Designing a nanobody against an HTH arsR-type domain-containing protein

The target, an HTH arsR-type domain-containing protein from Actinomycetes, or possibly one domain of it: MPSEPIDPDRVDRAVAGLGDRATVREWAERFAILADPSRLTLLVCIHYAEEICVSDLASAAGMSDTAVSQALRLLRVHGLVTGRRSGRVVRYRLADATVHDLIHHVRPHPGTGPHHHHEG

The starting nanobody, numbered sequentially rather than by an antibody scheme: ELQLVESGGGLVQAGGSLTVSCAASGFTFSSRAMGWSRQAPGKERELVAGIFSDGDADYADTVKGRFTISRDNAKNTLYLQMNSLKPEDTAMYYCARLGLNLFRGSFYPEYWGQGTQVTVSG

The predicted pose of the binder on its target:
């Protein structure tokens, strides 16, 4: 066994804070998926659009349809988005409440940057 | 303690039908893409069908039109209905939880069960 801890009470609190270790693994997987600017951009776009198809999402994000489709497949594999088919079109929405809340903490600044005035 | 337990395999005549199923536990089944892979004797493992949490499905060309993947998220159960079976479909069939290879854009099994044997005789 390892040596006795210097601060056993702090070790106990740290262990208690871990809780269910499966939760830490699931969040590590989510962070790995979220650690990409393109995928975050898509999630933000989907959030504010509520529901959006691939071609419109590609227009909004400034990405090719192929790149968006590929990114959405990954997000969909992990349940971060779901698709709803309506005729020939699939529309995507956010599917994870925790990721929804995380996006609010990362909040893009609406209308960032200085605007120019022509004052008389 | 992720578990995937396949069942329903057996011996079937060519042209026949068989359904295999998979009971899943130890993860949030309803949010994950799932699939079926198979390994025939002397061949590499091949993914034959995948299904997203929302029910949208994709198939290998070798089984398209003959096999149907489905899921019951309330029962944490995955199914593969196999129709018009051929001797070439003889394989061990594995239930899998799927990941995605970002560079290839292809599904891959992250975890799989022990498999269930399907044998198709002429």
């Amino acid at each position: 066994m390892p040596s006795e801890p210097i601060d056993p009470d702090r070790v106990d609190r740290a262990v208690a804070g871990l809780g269910d270790r499966a939760t830490v693994r699931e969040w590590a997987e989510r962070f790995a998926i979220l650690a990409d600017p393109s995928r975050l951009t898509l999630l933000v776009c989907i959030h504010y659009a509520e529901e959006i198809c691939v071609s419109d999402l590609a227009s909004a994000a400034g990405m090719s349809d192929t790149a968006v489709s590929q990114a959405l497949r990954l997000l969909r594999v992990h349940g971060l988005v779901t698709g709803r088919r309506s005729g020939r079109v699939v529309r995507y929405r956010l599917a994870d409440a925790t990721v929804h809340d995380l996006i609010h903490h990362v909040r893009p600044h609406p209308g960032t940057g200085p605007h120019h005035h022509h004052e008389g | 303690e992720l578990q995937l337990v396949e069942s329903g395999g057996g011996l079937v005549q060519a042209g026949g039908s068989l359904t295999v199923s998979c009971a899943a536990s130890g993860f949030t089944f309803s949010s994950r893409a799932m699939g079926w892979s198979r390994q025939a004797p002397g061949k590499e493992r091949e993914l034959v069908a995948g299904i997203f949490s929302d029910g949208d499905a994709d198939y290998a060309d070798t089984v398209k039109g003959r096999f149907t993947i489905s899921r019951d998220n309330a029962k944490n159960t995955l199914y593969l209905q196999m129709n018009s079976l051929k001797p070439e479909d003889t394989a061990m069939y594995y239930c899998a939880r799927l990941g995605l290879n970002l560079f290839r854009g292809s599904f891959y099994p992250e975890y799989w069960g022990q498999g269930t044997q399907v044998t198709v005789s002429g």

No experiment stands behind these structures or binding outcomes; all are computed predictions.

1. Does F107->L, in the binder's CDR3, give the target a stronger partner than the starting design? Result: Yes, a stronger one is predicted. Phenylalanine rests against the target's helix residues R73 and V77, whereas the smaller leucine only grazes them. Lighter contact does not by itself explain the gain. L107 is carried forward.

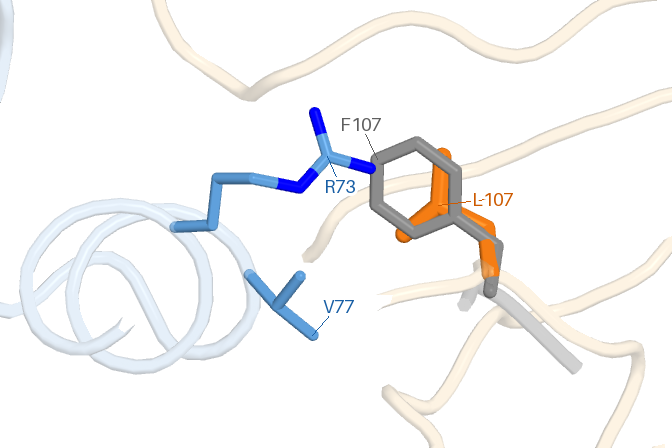
F107->L beside target R73 and V77, with the old side chain gray, the new one orange and target residues blue. Throughout, dashed lines are the polar contacts of just the one model drawn; the text follows the consensus of the predictions, so the two can differ.

2. Gain, loss or no change from D56->W in CDR2? Result: A large predicted loss. Aspartate lies against target R76 and forms a salt bridge with it. The bulky, uncharged tryptophan cannot make that bridge, but its placement is too uncertain to show what goes amiss. D56 stays.

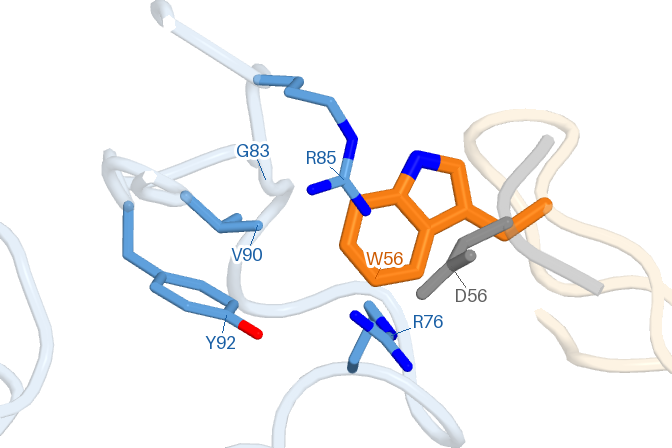
D56->W with target R76, G83, R85, V90 and Y92.

3. Does L107->D in CDR3 strengthen binding? Result: No, predicted binding gets weaker. Aspartate turns a glancing contact with target R73 into a salt bridge, and binder L102 reaches target A32. However, binder R32 loses its hydrogen bond to the target's V77 backbone, binder R97 its salt bridge with target E29, and binder L100 its packing against target R73. These losses seem to outweigh the new charge pair, and L107 stays.

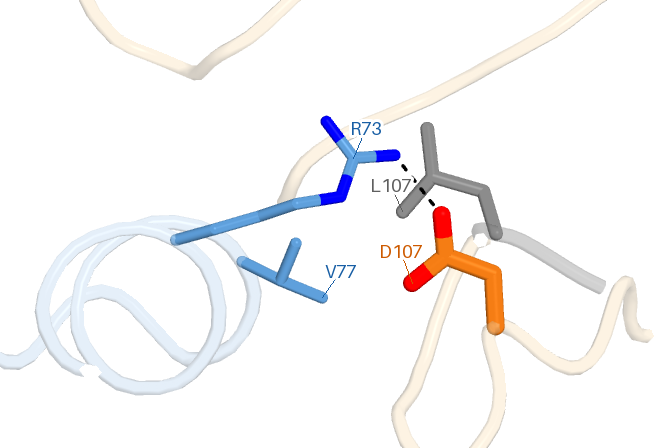
L107->D with target R73 and V77.

4. Would L100->Y in CDR3 be worth keeping? Result: Yes, modelled binding improves. Leucine sits against target R73 and L74. Tyrosine extends that coverage to target Q70 and V77 and hydrogen-bonds to Q70, which binder L102 now also meets. The broad ring probably suits this stretch of helix because it can cover both hydrophobic side chains and the carbon stems of polar ones. Y100 is carried forward.

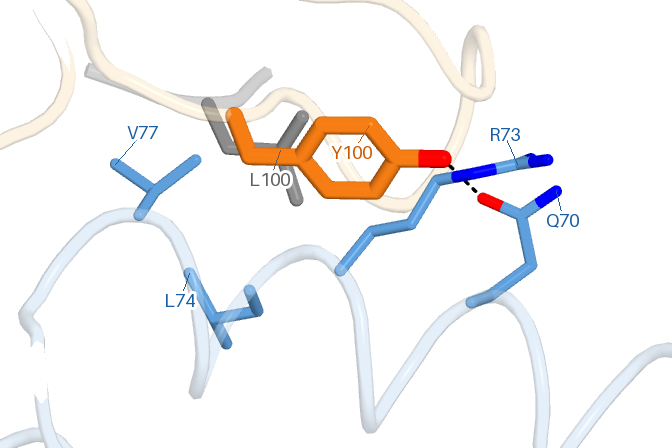
L100->Y with target Q70, R73, L74 and V77.

5. Does R32->S/Y100->F/G105->D, spanning CDR1 and CDR3, make a stronger partner than the best design so far? Result: No, a weaker one is predicted. Binder R32 forms a salt bridge with target E29, hydrogen-bonds to the target's V77 backbone and leans on its H78, while serine merely brushes V77. F100 keeps the packing against target R73, L74 and V77 but loses Q70, hydrogen bond included. D105 exchanges a faint contact with target Q70 for a salt bridge with R73. No single substitution can be blamed, and none is kept.

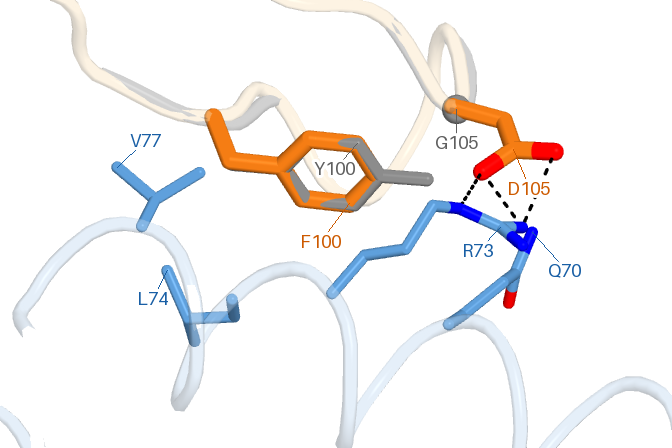
Y100->F and G105->D with target Q70, R73, L74 and V77.

6. Gain, loss or no change from S31->I/D58->E/N101->S, one in each CDR? Result: A predicted gain. Binder position 31 keeps its backbone hydrogen bond with the target's loop residue G79, and position 101 has no lasting contact before or after. The longer E58 reaches target R73 for a salt bridge, where D58 has no steady partner. That bridge is a plausible cause, though this step does not isolate it. All three substitutions are carried forward.

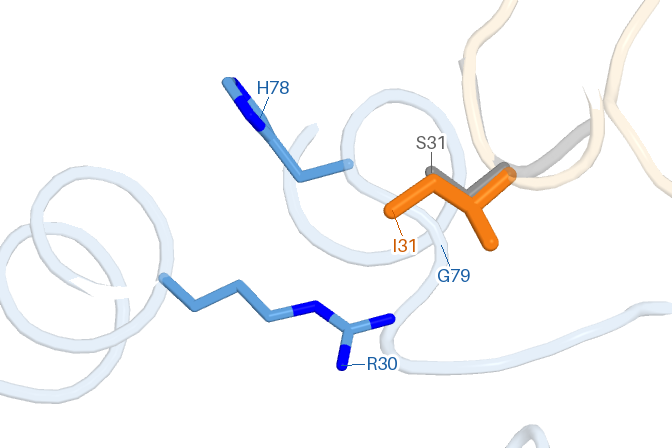
S31->I with target R30, H78 and G79.

7. Does S53->G in CDR2 strengthen binding? Result: No, predicted binding stays about the same. Serine only skims target R76 and T82, and glycine makes no lasting contact, so there is apparently little to lose. S53 stays.

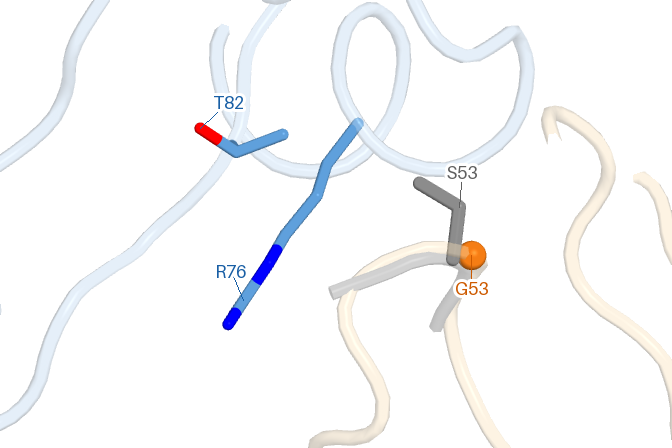
S53->G with target R76 and T82.

8. Would P109->A in CDR3 be worth adopting? Result: Not especially; computed binding barely changes. Neither residue steadily touches the target, and the loop seems not to depend on proline's rigidity. P109 stays.

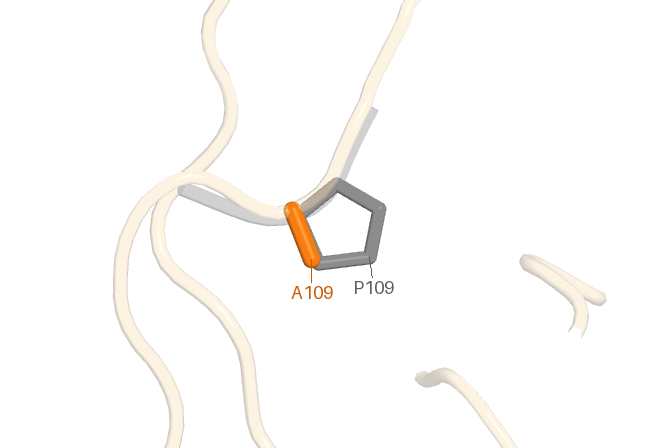
P109->A, with no target residue near enough to be drawn.

9. Does D56->F in CDR2 give the target a stronger partner? Result: No, an equivalent one is predicted. Aspartate lies against target R76 and forms salt bridges with it and R85. Phenylalanine instead settles against target R84, R85 and V90, so new packing may repay the lost charge pairing. Losing the charge is therefore unlikely to be the whole story in step 2, although that step starts from an earlier design. D56 stays.

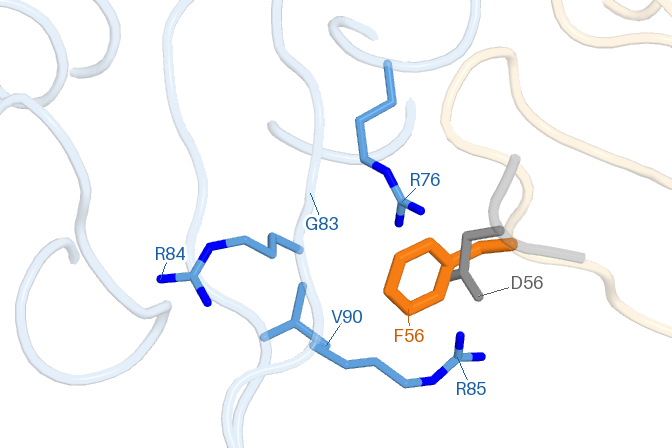
D56->F with target R76, G83, R84, R85 and V90.

10. Gain, loss or no change from Y100->L in CDR3? Result: A large predicted loss. In the best design so far, tyrosine covers target Q70, R73, L74 and V77, now without its hydrogen bond to Q70. Leucine reaches only R73 and L74, and binder L102 also loses target Q70. A new hydrogen bond from the binder's G105 backbone to target R73 evidently does not compensate. The direction agrees with step 4, and Y100 stays.

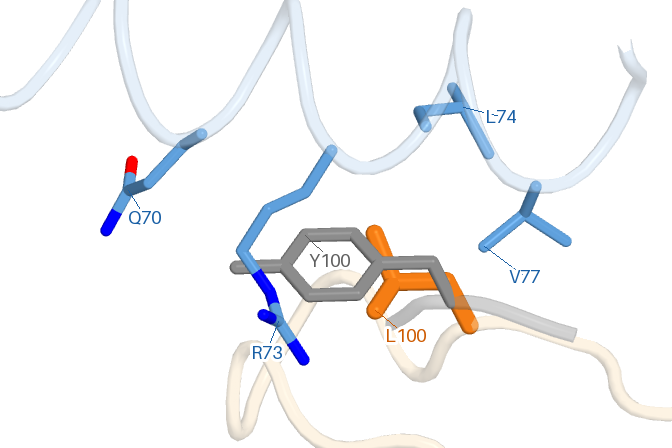
Y100->L with target Q70, R73, L74 and V77.

11. Does L98->I in CDR3 strengthen binding? Result: No, modelled binding stays about the same. Both isomers only graze target V77, so the position of the branch probably matters little. L98 stays.

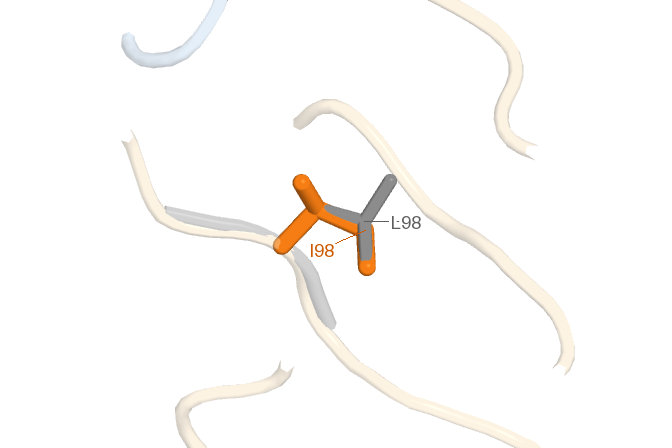
L98->I, with no target residue near enough to be drawn.

12. Would F27->Y in CDR1 be worth keeping? Result: Not especially; predicted binding hardly moves. Either ring just brushes target E26, and the added hydroxyl finds no partner on the target. F27 stays.

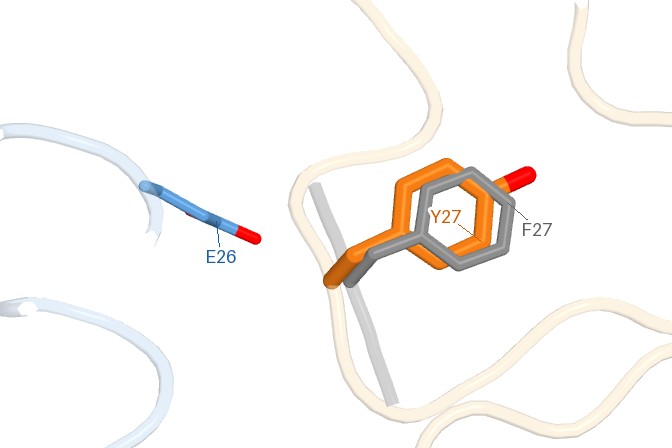
F27->Y with target E26.

13. Does F52->M in CDR2 make a stronger partner than the best design so far? Result: No, a weaker one is predicted. Both side chains lie against target R76 and V77, but with methionine, binder D56 loses its salt bridge to target R85. The rigid ring may hold this part of CDR2 in place better than a flexible chain does. F52 stays.

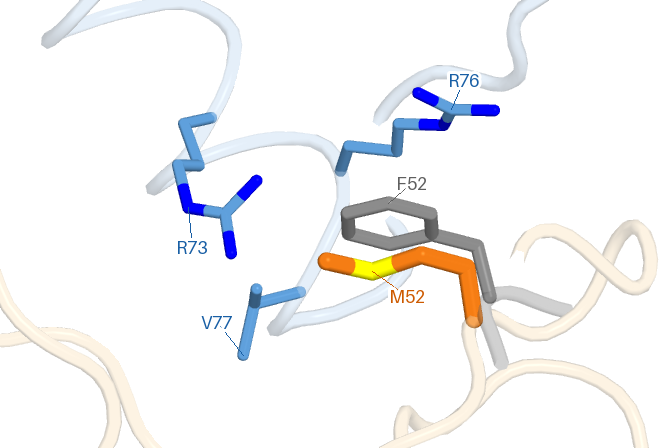
F52->M with target R73, R76 and V77.

14. Gain, loss or no change from Y100->A in CDR3? Result: A predicted loss. Alanine still meets target L74 and V77 but gives up Q70 and R73, while the binder's G105 backbone gains a hydrogen bond to target R73. Reduced coverage is a likely cause. Yet alanine costs less than the larger leucine, a difference the contacts do not explain. Y100 stays.

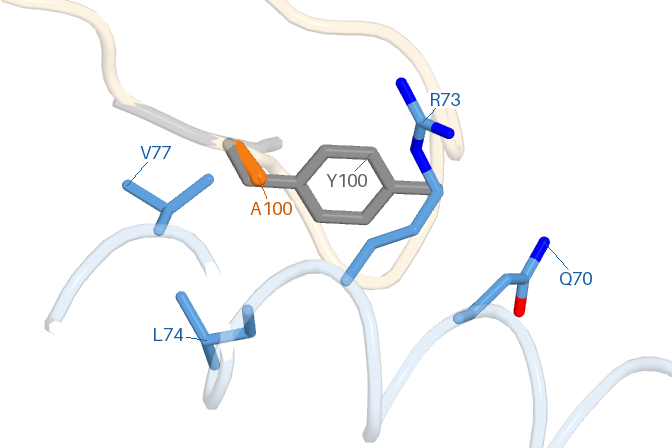
Y100->A with target Q70, R73, L74 and V77.

15. Does F27->Y/T28->V/G99->I, spanning CDR1 and CDR3, strengthen binding? Result: No, predicted binding gets much weaker. Binder T28 hydrogen-bonds to target E26 through both backbone and side chain. Valine, which has no hydroxyl, simply rests against E26, as binder I31 now does. The ring at binder position 27 shifts its faint contact from target E26 to A22, and I99 grazes target H78 as well as the V77 that glycine brushes. Since F27->Y alone is neutral in step 12, suspicion falls on the lost hydrogen bonds or on bulk replacing a flexible glycine, but this step cannot separate them. None of the three is kept.

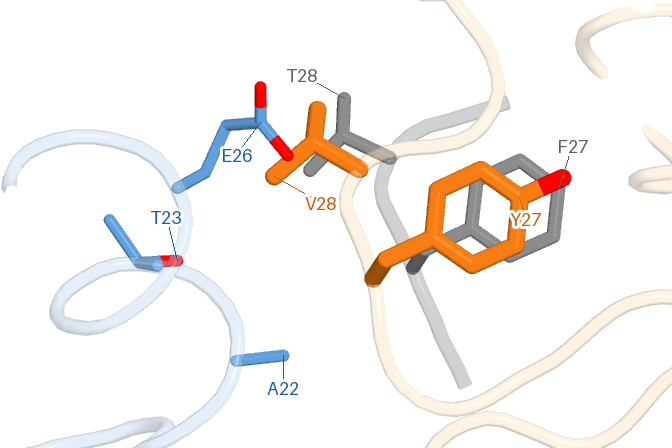
T28->V and F27->Y with target A22, T23 and E26.

16. Would G105->E in CDR3 be worth adopting? Result: Not especially; computed binding barely changes. Glutamate lies against target Q70, which glycine only skims, but its charge finds no salt bridge on the target. G105 stays.

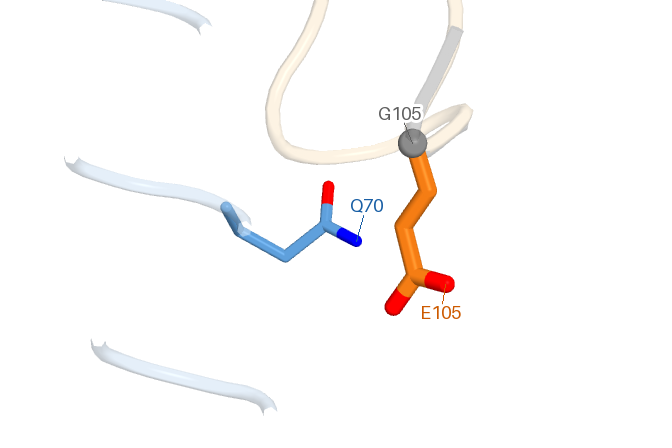
G105->E with target Q70.

17. Does Y100->Q in CDR3 give the target a stronger partner? Result: No, a much weaker one is predicted. Glutamine loses target Q70 but keeps R73, L74 and V77, adding a hydrogen bond to R73 and another from its own backbone to target H78. Meanwhile, binder T28 loses its hydrogen bonds to target E26, and binder I31 its backbone bond with target G79. The local gains may come with a shift that loosens CDR1. Y100 stays.

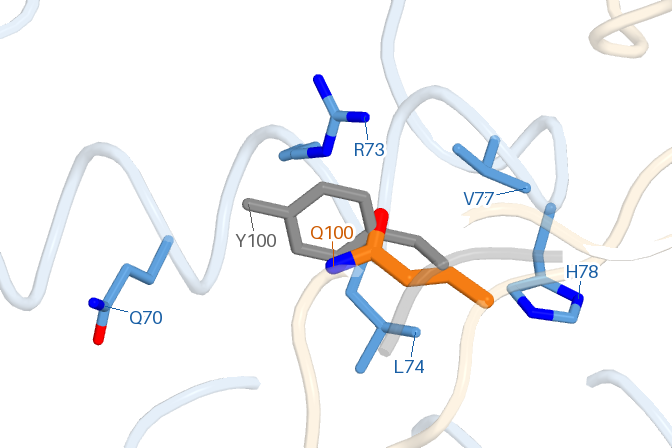
Y100->Q with target Q70, R73, L74, V77 and H78.

The best design overall comes from step 6 and carries S31->I/D58->E/L100->Y/N101->S/F107->L. It is predicted to bind far better than the start, with moderate confidence in the modelled interface.

Its sequence: ELQLVESGGGLVQAGGSLTVSCAASGFTFSIRAMGWSRQAPGKERELVAGIFSDGDAEYADTVKGRFTISRDNAKNTLYLQMNSLKPEDTAMYYCARLGYSLFRGSLYPEYWGQGTQVTVSG

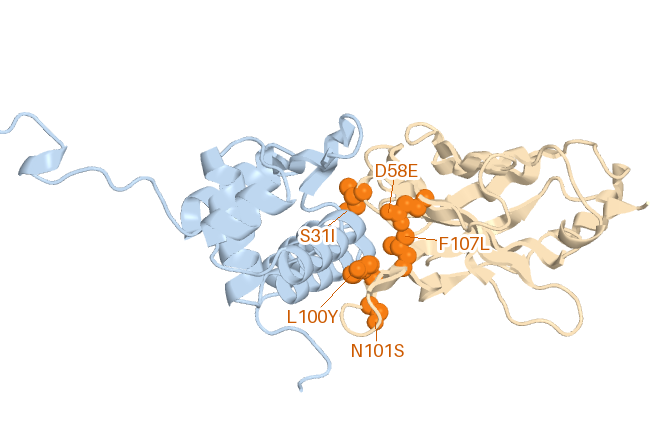
The whole final complex, with the target pale blue, the binder pale orange and the side chains that differ from the start as orange spheres.

What, then, does this target want from a binder? In CDR3, the predictions favor tyrosine at position 100, spread across the target's Q70, R73, L74 and V77, with binder L102 alongside. At binder position 107 they prefer leucine to phenylalanine or aspartate.

In CDR2, they favor an aromatic ring at 52 against target R76 and V77. Acidic side chains face the target's arginines: binder D54 pairs with R76, D56 with R76 and R85, and E58 with R73, although phenylalanine does about as well at 56.

In CDR1, the favored design keeps a polar network. Binder T28 hydrogen-bonds to target E26, binder R32 joins R97 of CDR3 in pairing with target E29, and the backbones of binder I31 and A33 bond to target G79 and V77.

The predictions argue against leucine, glutamine or alanine at binder position 100, tryptophan at 56 and methionine at 52, and against the combinations that remove T28 or R32. The single substitutions tried at 27, 53, 98, 105 and 109 make little difference. They also caution against accepting a new salt bridge or hydrogen bond at the expense of established contacts elsewhere.